Substitutions in a minibinder against cacao ubiquitin carboxyl-terminal hydrolase 13

A phenylalanine in a loop near the end of the target chain was the most distinctive residue of this site, with side chains from all three helices of a 71-residue starting minibinder gathered around it. The target was ubiquitin carboxyl-terminal hydrolase 13 from Theobroma cacao, possibly a single domain of it. Every complex described here was modelled, and every outcome was predicted from those models rather than measured.

Target sequence: MEGNTGSANDEPQSLLFTWKAENFSRLEAKKMYSETVDLGGYKWRLLVFPNKDHLSIFLDVAASENLPDNWSVCPLFTLTVVNQIDKRYSVNKDTYHEFNERDHDWGFNCFMPLTELYNPRTGYLVDDTCIIQVEISIGSLFAD

Starting binder: ESLEERLERAGERLLALRRGDGRRFQARLARLRSDEERLAFAERVERFVAVAARRFPNAGLAGDARSSRDR

Structure prediction before any mutation:
Amino acid sequence: MEGNTGSANDEPQSLLFTWKAENFSRLEAKKMYSETVDLGGYKWRLLVFPNKDHLSIFLDVAASENLPDNWSVCPLFTLTVVNQIDKRYSVNKDTYHEFNERDHDWGFNCFMPLTELYNPRTGYLVDDTCIIQVEISIGSLFAD
Amino acid sequence: ESLEERLERAGERLLALRRGDGRRFQARLARLRSDEERLAFAERVERFVAVAARRFPNAGLAGDARSSRDR
Repeated sequence: MEGNTGSANDEPQSLLFTWKAENFSRLEAKKMYSETVDLGGYKWRLLVFPNKDHLSIFLDVAASENLPDNWSVCPLFTLTVVNQIDKRYSVNKDTYHEFNERDHDWGFNCFMPLTELYNPRTGYLVDDTCIIQVEISIGSLFAD
Repeated sequence: ESLEERLERAGERLLALRRGDGRRFQARLARLRSDEERLAFAERVERFVAVAARRFPNAGLAGDARSSRDR
């Protein structure tokens, strides 16, 4: 974890954030948010919840009164569920999205089947802990 | 290569990443009033596509992505 990843508002910034989501079985169909991480003047967090037979995972920009009106940011990002037995089997999904106040999260409803996640032999859940990562690269594709 | 050819290629590359971005490219381009603005926009798109191509070598995976609200 880089404690000082540069000043806010440096546009070509990137960050790898790792969330150890402990007590994972306590989700009980509820949404769980990670703590926030600062990048590019935005507060980013991960959102997970079970959605029918899959785990859903999203990147979210948390609300902040310090954000200007009509804020917009368009990162490239990769969401990962780490395989704790063999990292070669980690599941990665790449995307990008223009985040703004009306559309402040983006990700995958069907990131991973829950049957794979909860199978103790697959390596994604160990000691009721799932390790979820996001790698964020901030760009200015449609910035005004 | 002309500015128009450069813009067309940039738009085609962006469309290949995600179909909806092609419309956003054209809508933004239509609002630009000078060649200086158009060149700057082309350069931003080119840099973005280059980074995306390097980071996402298996291109086109954004099709499953959505807002959590869109279920």

At the start, the binder's helices covered target Phe142, Leu141, Tyr96 and Leu76, while its tail ran along target Asp105 to Asn109. Each variant was made from, and compared with, the best design so far, called the reference.

1. L14Y with D21I was predicted to bind worse than the starting design. Binder Leu14, in helix 1, had rested against target Phe142, and binder Asp21, in helix 2, had hydrogen-bonded to target Tyr96. Isoleucine cannot make that side-chain bond and tyrosine needs more room than leucine, but the variant could not be placed reliably, so either explanation remained an inference.

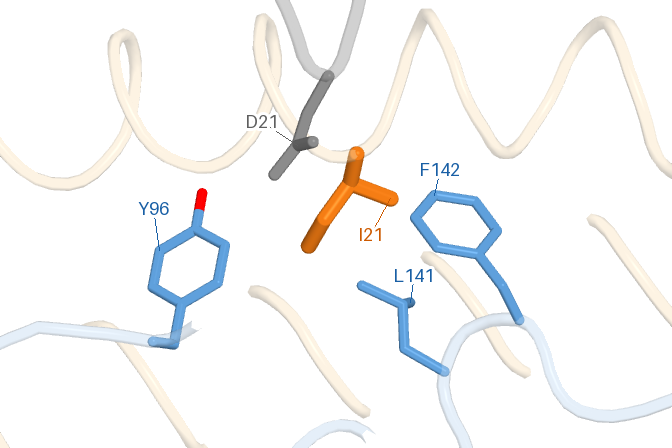
D21I near target Tyr96, Leu141 and Phe142, with the variant laid onto the earlier pose, the old side chain in gray, the new one in orange and target residues in blue. These views use one predicted model apiece and draw its polar contacts as dashes; the text follows the consensus of the predictions, so the two can differ.

2. With R24H and R71Y, computed binding went down. Binder Arg24, in helix 2, had formed a salt bridge with target Glu98 and leaned on target Phe142, while the binder's terminal Arg71 lay near the like charge of target Lys31. No dependable pose emerged. Losing the salt bridge may have outweighed any relief of repulsion at the tail.

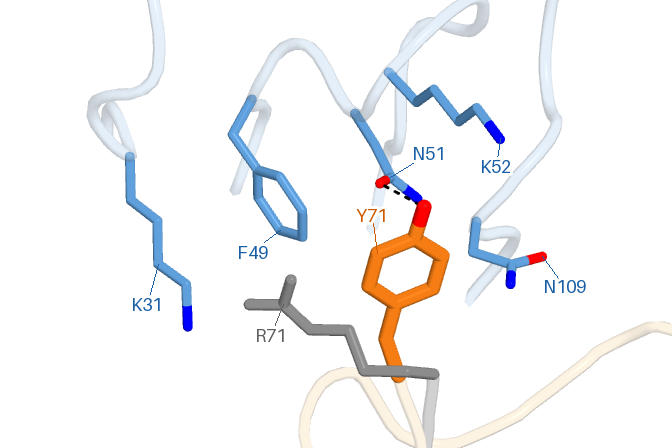
R71Y with target Lys31, Phe49, Asn51, Lys52 and Asn109.

3. The pair R24N and F41T was computed to be unfavorable. Binder Arg24 and Phe41, the latter in helix 3, had both touched target Phe142. Shortening them probably uncovered that ring, and neutral asparagine could not replace the salt bridge to target Glu98, though the new pose was too uncertain to show this.

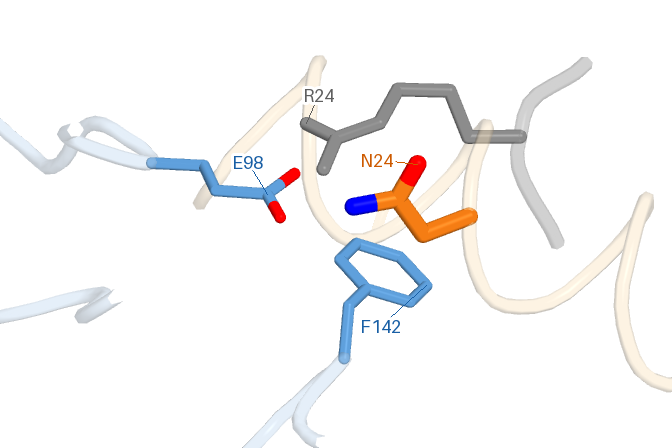
R24N, laid onto the earlier pose, with target Glu98 and Phe142.

4. With F41Y, A52N and R54E, all in helix 3, the modelled interface improved, and this variant became the reference. Binder Tyr41 exchanged the old contact with target Phe142 for a hydrogen bond to the backbone of target Leu141. Binder Asn52 stayed against target Leu76, as alanine had, and added a hydrogen bond to target Ser137. Binder position 54 had no lasting contact before or after. Elsewhere, binder Leu17 moved from target Tyr96 to Leu76, and binder Arg18 and Asp21 lost their hydrogen bonds to that tyrosine. Polar groups finding partners at the rim of a hydrophobic patch plausibly helped, but no substitution was tested alone.

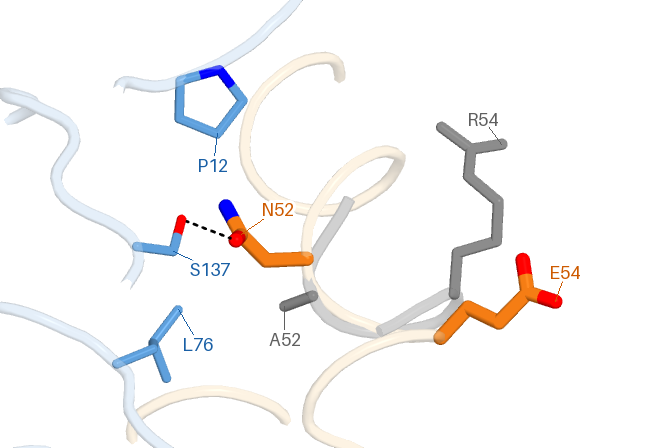
A52N and R54E with target Pro12, Leu76 and Ser137, the old binder laid onto the new pose.

5. D21I with L32A was predicted to bind far worse. Binder Asp21 now lay against target Phe142, whereas binder Leu32, in a loop, had no regular partner on the target. The variant found no trustworthy placement, and the effects of the two substitutions could not be separated.

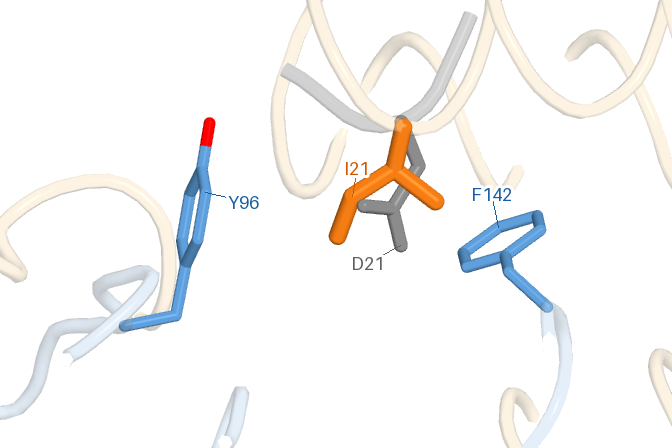
D21I, laid onto the earlier pose, with target Tyr96 and Phe142.

6. With L15G, computed binding went up, and the substitution was carried forward. Neither leucine nor glycine at this position in binder helix 1 made steady contact with the target, so the contacts did not explain the gain. A change in how the helix settled was one possibility.

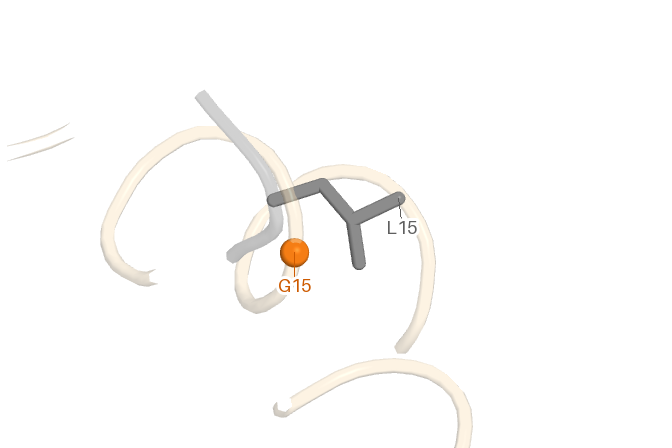
L15G, with no target residue close enough to be drawn.

7. The combination of L14Y, F25I and A27E was computed to be unfavorable. Binder Leu14 had touched target Leu141, but the tyrosine lay on target Leu76, which binder Leu17 and Arg18 no longer reached. Binder Arg19 also lost its backbone hydrogen bond to target Tyr96. In binder helix 2, Ile25 met target Phe142 more fully than phenylalanine had, and position 27 stayed out of contact. The bulky tyrosine may have displaced its neighbors.

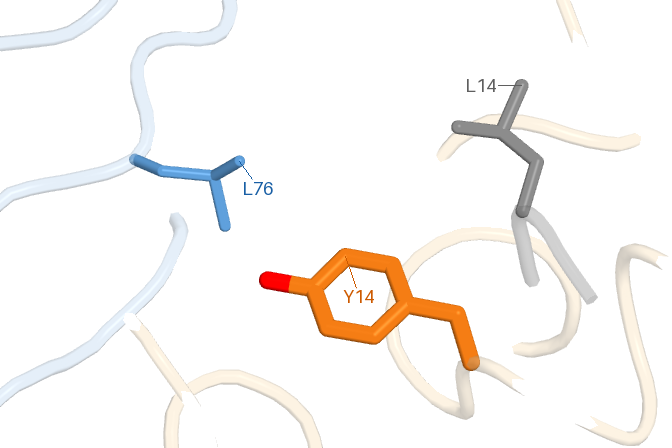
L14Y with target Leu76, the old binder laid onto the new pose.

8. D21I alone sent computed binding down steeply. Binder Asp21 had sat against target Phe142, and the isoleucine variant had no reliable pose. A hydrophobic side chain would ordinarily suit an aromatic neighbor, so the aspartate may have had another role in this reference, such as balancing nearby positive charge on the binder.

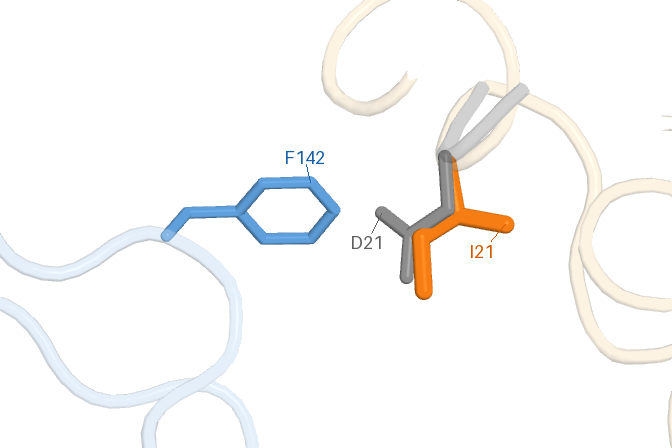
D21I, laid onto the earlier pose, with target Phe142.

9. With L14F and L17V, the modelled interface deteriorated severely. These two leucines of binder helix 1 had contacted target Leu141 and Leu76, respectively, and the variant could not be positioned with confidence. Both replacements were still hydrophobic, which suggested that size and shape mattered at one or both positions.

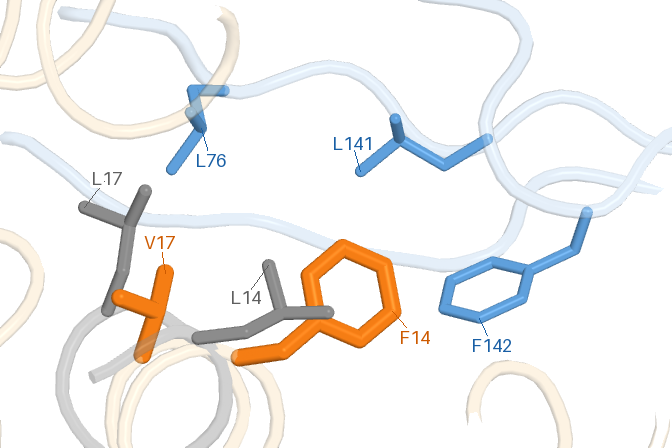
L14F and L17V, laid onto the earlier pose, with target Leu76, Leu141 and Phe142.

10. R18M, G20V and A42V together left computed binding about the same, and the reference was retained. In the loop after binder helix 1, Met18 kept arginine's contacts with target Leu76 and Tyr96 but lost its hydrogen bond to the backbone of target Cys74. Binder Val20 newly reached target Phe142, while binder Val42 had no steady contact. Binder Asn58 gained a hydrogen bond to target Asp94 as binder Arg19 lost its bond to target Tyr96. Gains and losses appeared to cancel.

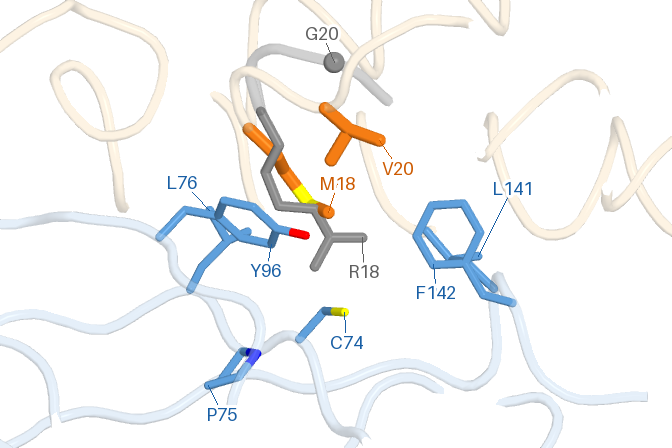
R18M and G20V with target Cys74, Pro75, Leu76, Tyr96, Leu141 and Phe142.

11. D21I and L32A, now on the reference carrying Gly15, were again predicted to bind far worse. No credible pose showed what became of the contact between binder position 21 and target Phe142. Since D21I alone had caused a large drop in variant 8, the change at binder Leu32 was not needed to account for this one.

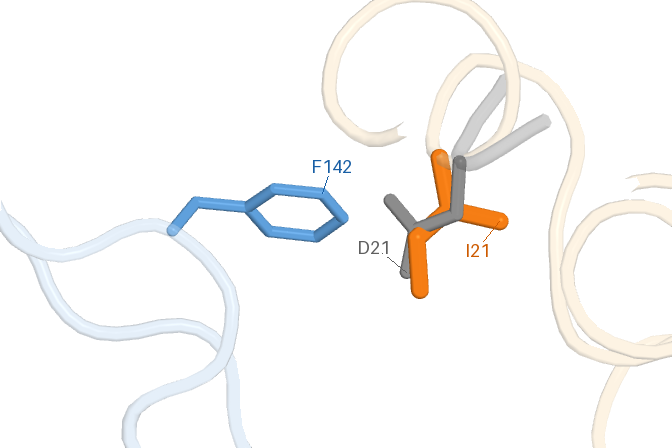
D21I beside target Phe142, with the variant laid onto the earlier pose.

12. L14Y with D21I was computed to be strongly unfavorable on this reference. Binder Tyr14 lost leucine's contact with target Leu141, and binder Ile21 only grazed target Tyr96 and Leu141, where aspartate had met Phe142. Binder Arg18 came away from target Leu76 and Tyr96 and lost its bond to target Cys74. New contacts from binder Arg24 and Ala59 to target Tyr96 apparently did not compensate.

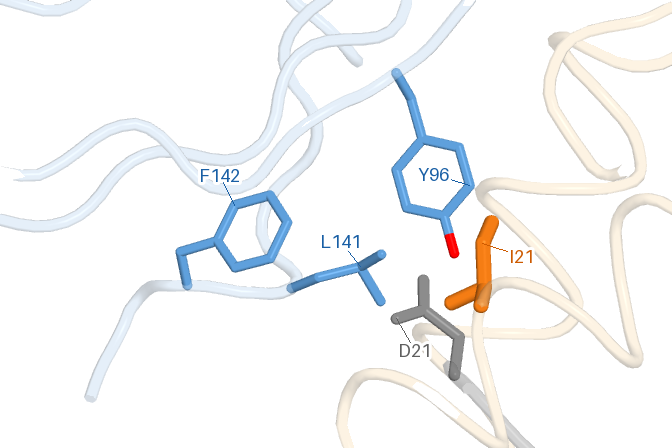
D21I with target Tyr96, Leu141 and Phe142.

13. With R18K, computed binding went down sharply. Binder Arg18 had lain across target Cys74, Leu76 and Tyr96 while hydrogen-bonding to the cysteine's backbone. Lysine preserved the charge, yet gave no dependable pose. Its compact ammonium group may be harder to accommodate on this largely nonpolar surface than either a flat guanidinium group or neutral methionine.

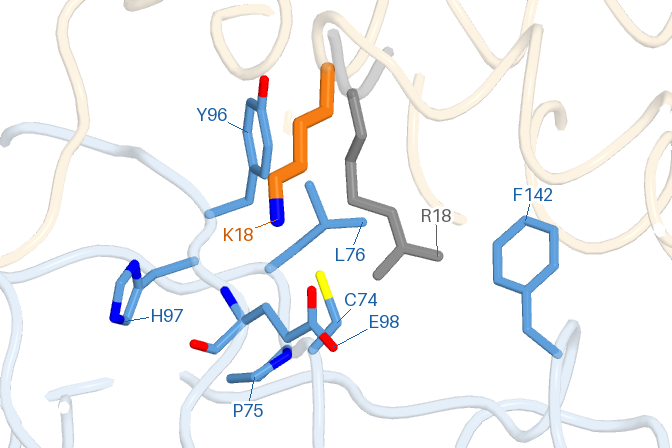
R18K, laid onto the earlier pose, with target Cys74, Pro75, Leu76, Tyr96, His97, Glu98 and Phe142.

14. D64K was predicted to bind about as well as the reference and was not kept. In the binder's tail, Asp64 had rested on target Phe108, whereas lysine only brushed target Gly107 and Phe108. Binder Arg28 gained a hydrogen bond to the backbone of target Phe142. Tolerance of the reversal suggested that charge mattered little at this tail position.

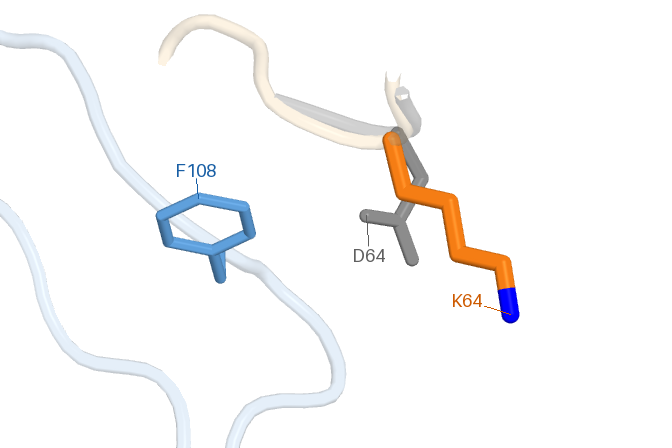
D64K with target Phe108.

15. With R18M and D21I, the modelled interface improved, and both entered the reference. Binder Met18 covered target Cys74, Leu76 and Tyr96 without arginine's hydrogen bond, and binder Ile21 reached target Tyr96 as well as Phe142. Binder Arg28 also met target Phe142, and binder Asn58 bonded to target Asp94. Comparison with variant 8 showed that the effect of isoleucine depended on methionine being present. Binder Arg18 may have needed Asp21 as a counter-charge, so that replacing both gave a continuous nonpolar surface without stranding the arginine.

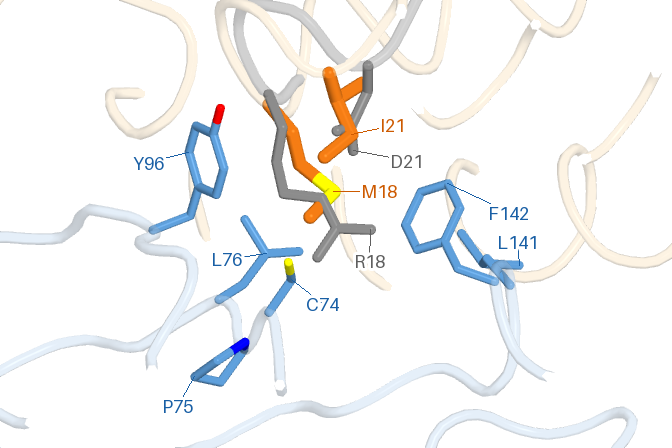
R18M and D21I with target Cys74, Pro75, Leu76, Tyr96, Leu141 and Phe142.

16. R24N with A65L was predicted to bind far worse. Binder Arg24 had supplied the salt bridge to target Glu98, and binder Ala65, in the tail, had nestled among target Thr95, Trp106 and Phe108. The variant's placement was unresolved. Loss of the charge pair, crowding by leucine, or both could have been responsible.

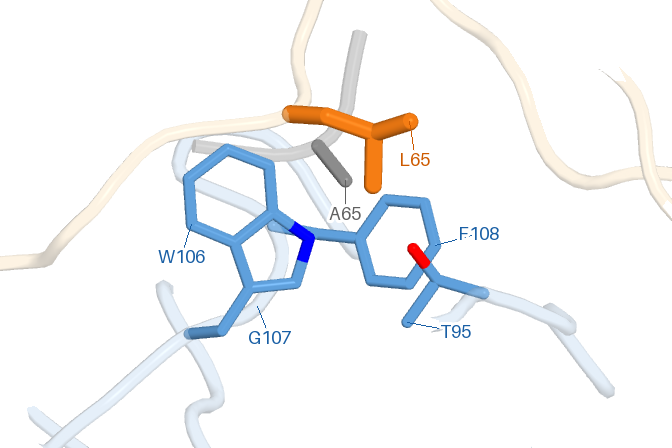
A65L with target Thr95, Trp106, Gly107 and Phe108.

17. F25I was computed to be strongly unfavorable. Both side chains at this binder position made only glancing contact with target Phe142. However, binder Leu14 lost target Leu141, and binder Met18 lost target Leu76 and Tyr96, although binder Arg24 gained a hydrogen bond to that tyrosine. The phenylalanine probably worked indirectly, supporting the arrangement of the binder's helices.

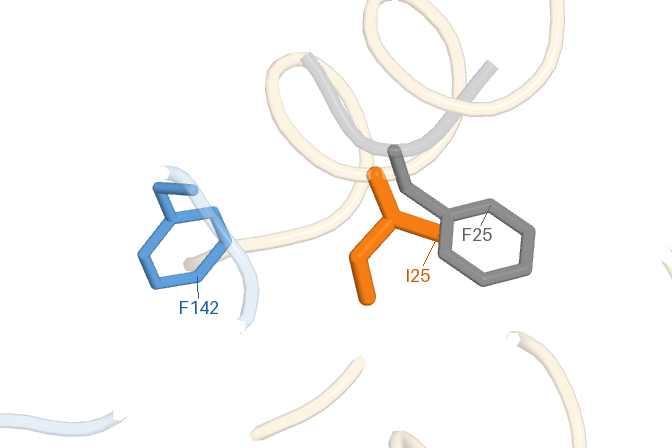
F25I with target Phe142.

18. With R19W and R28K, computed binding went up, and the variant became the reference. Binder Trp19 kept the loop's hydrogen bond to target Tyr96, which was made through the binder's backbone. Binder Lys28, in helix 2, preserved the contact with target Phe142 and the salt bridge to target Asp144, and added a hydrogen bond to the backbone of target Ala143. That bond may have contributed, but neither substitution could be credited alone.

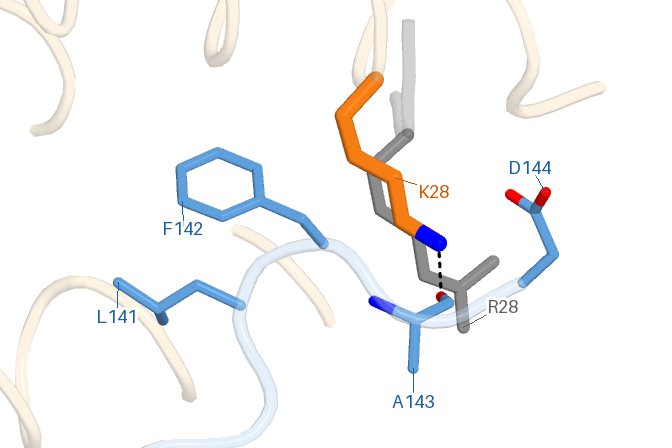
R28K with target Leu141, Phe142, Ala143 and Asp144.

19. With F56Y, the modelled interface deteriorated greatly. Binder Phe56, just after helix 3, had been seated among target Leu76, Phe77, Asp94, Glu135 and Ser137. Tyrosine kept these contacts except the one with Glu135, and gained no hydrogen bond. Burial of an unpaired hydroxyl was a possible cost, though the contacts alone did not explain so large a drop.

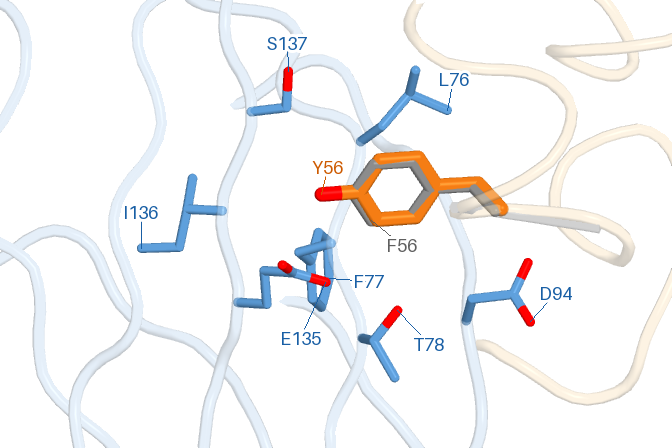
F56Y with target Leu76, Phe77, Thr78, Asp94, Glu135, Ile136 and Ser137.

The best design overall was variant 18, which carried L15G, R18M, R19W, D21I, R28K, F41Y, A52N and R54E. It was predicted to bind far better than the starting design, and its interface was modelled with confidence.

Final binder: ESLEERLERAGERLGALMWGIGRRFQAKLARLRSDEERLAYAERVERFVAVNAERFPNAGLAGDARSSRDR

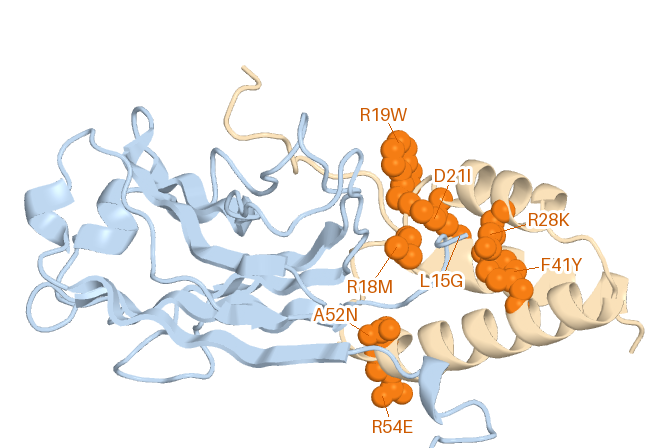
The whole final complex, with the target in pale blue, the binder in pale orange and the side chains that differ from the start as orange spheres.

The predictions favored a binder that laid hydrophobic side chains over target Leu76, Tyr96, Leu141 and Phe142. Binder Leu14, Leu17, Met18, Ile21, Phe48 and Phe56 provided that cover, with isoleucine at 21 favored only alongside methionine at 18. At the rim, binder Tyr41 and Asn52, introduced in the same variant, offered hydrogen bonds to the target's Leu141 backbone and Ser137.

Around this center, the favored design matched the target's acidic residues with positive charges: binder Arg24 with target Glu98, binder Lys28 and Arg31 with target Asp144, binder Arg44 and Arg47 with target Asp10, and binder Arg55 with target Glu135. The binder's tail placed its small Ala65 against target Trp106 and Phe108 and hydrogen-bonded to target Asp105 and Gly107.

On the binder, the predictions disfavored lysine at 18, isoleucine at 25, tyrosine at 56, and isoleucine at 21 while Arg18 remained. Variants with an aromatic residue at 14, valine at 17, leucine at 65 or a replacement for Arg24 were also predicted to bind worse, although those substitutions were only ever tested in combination with others.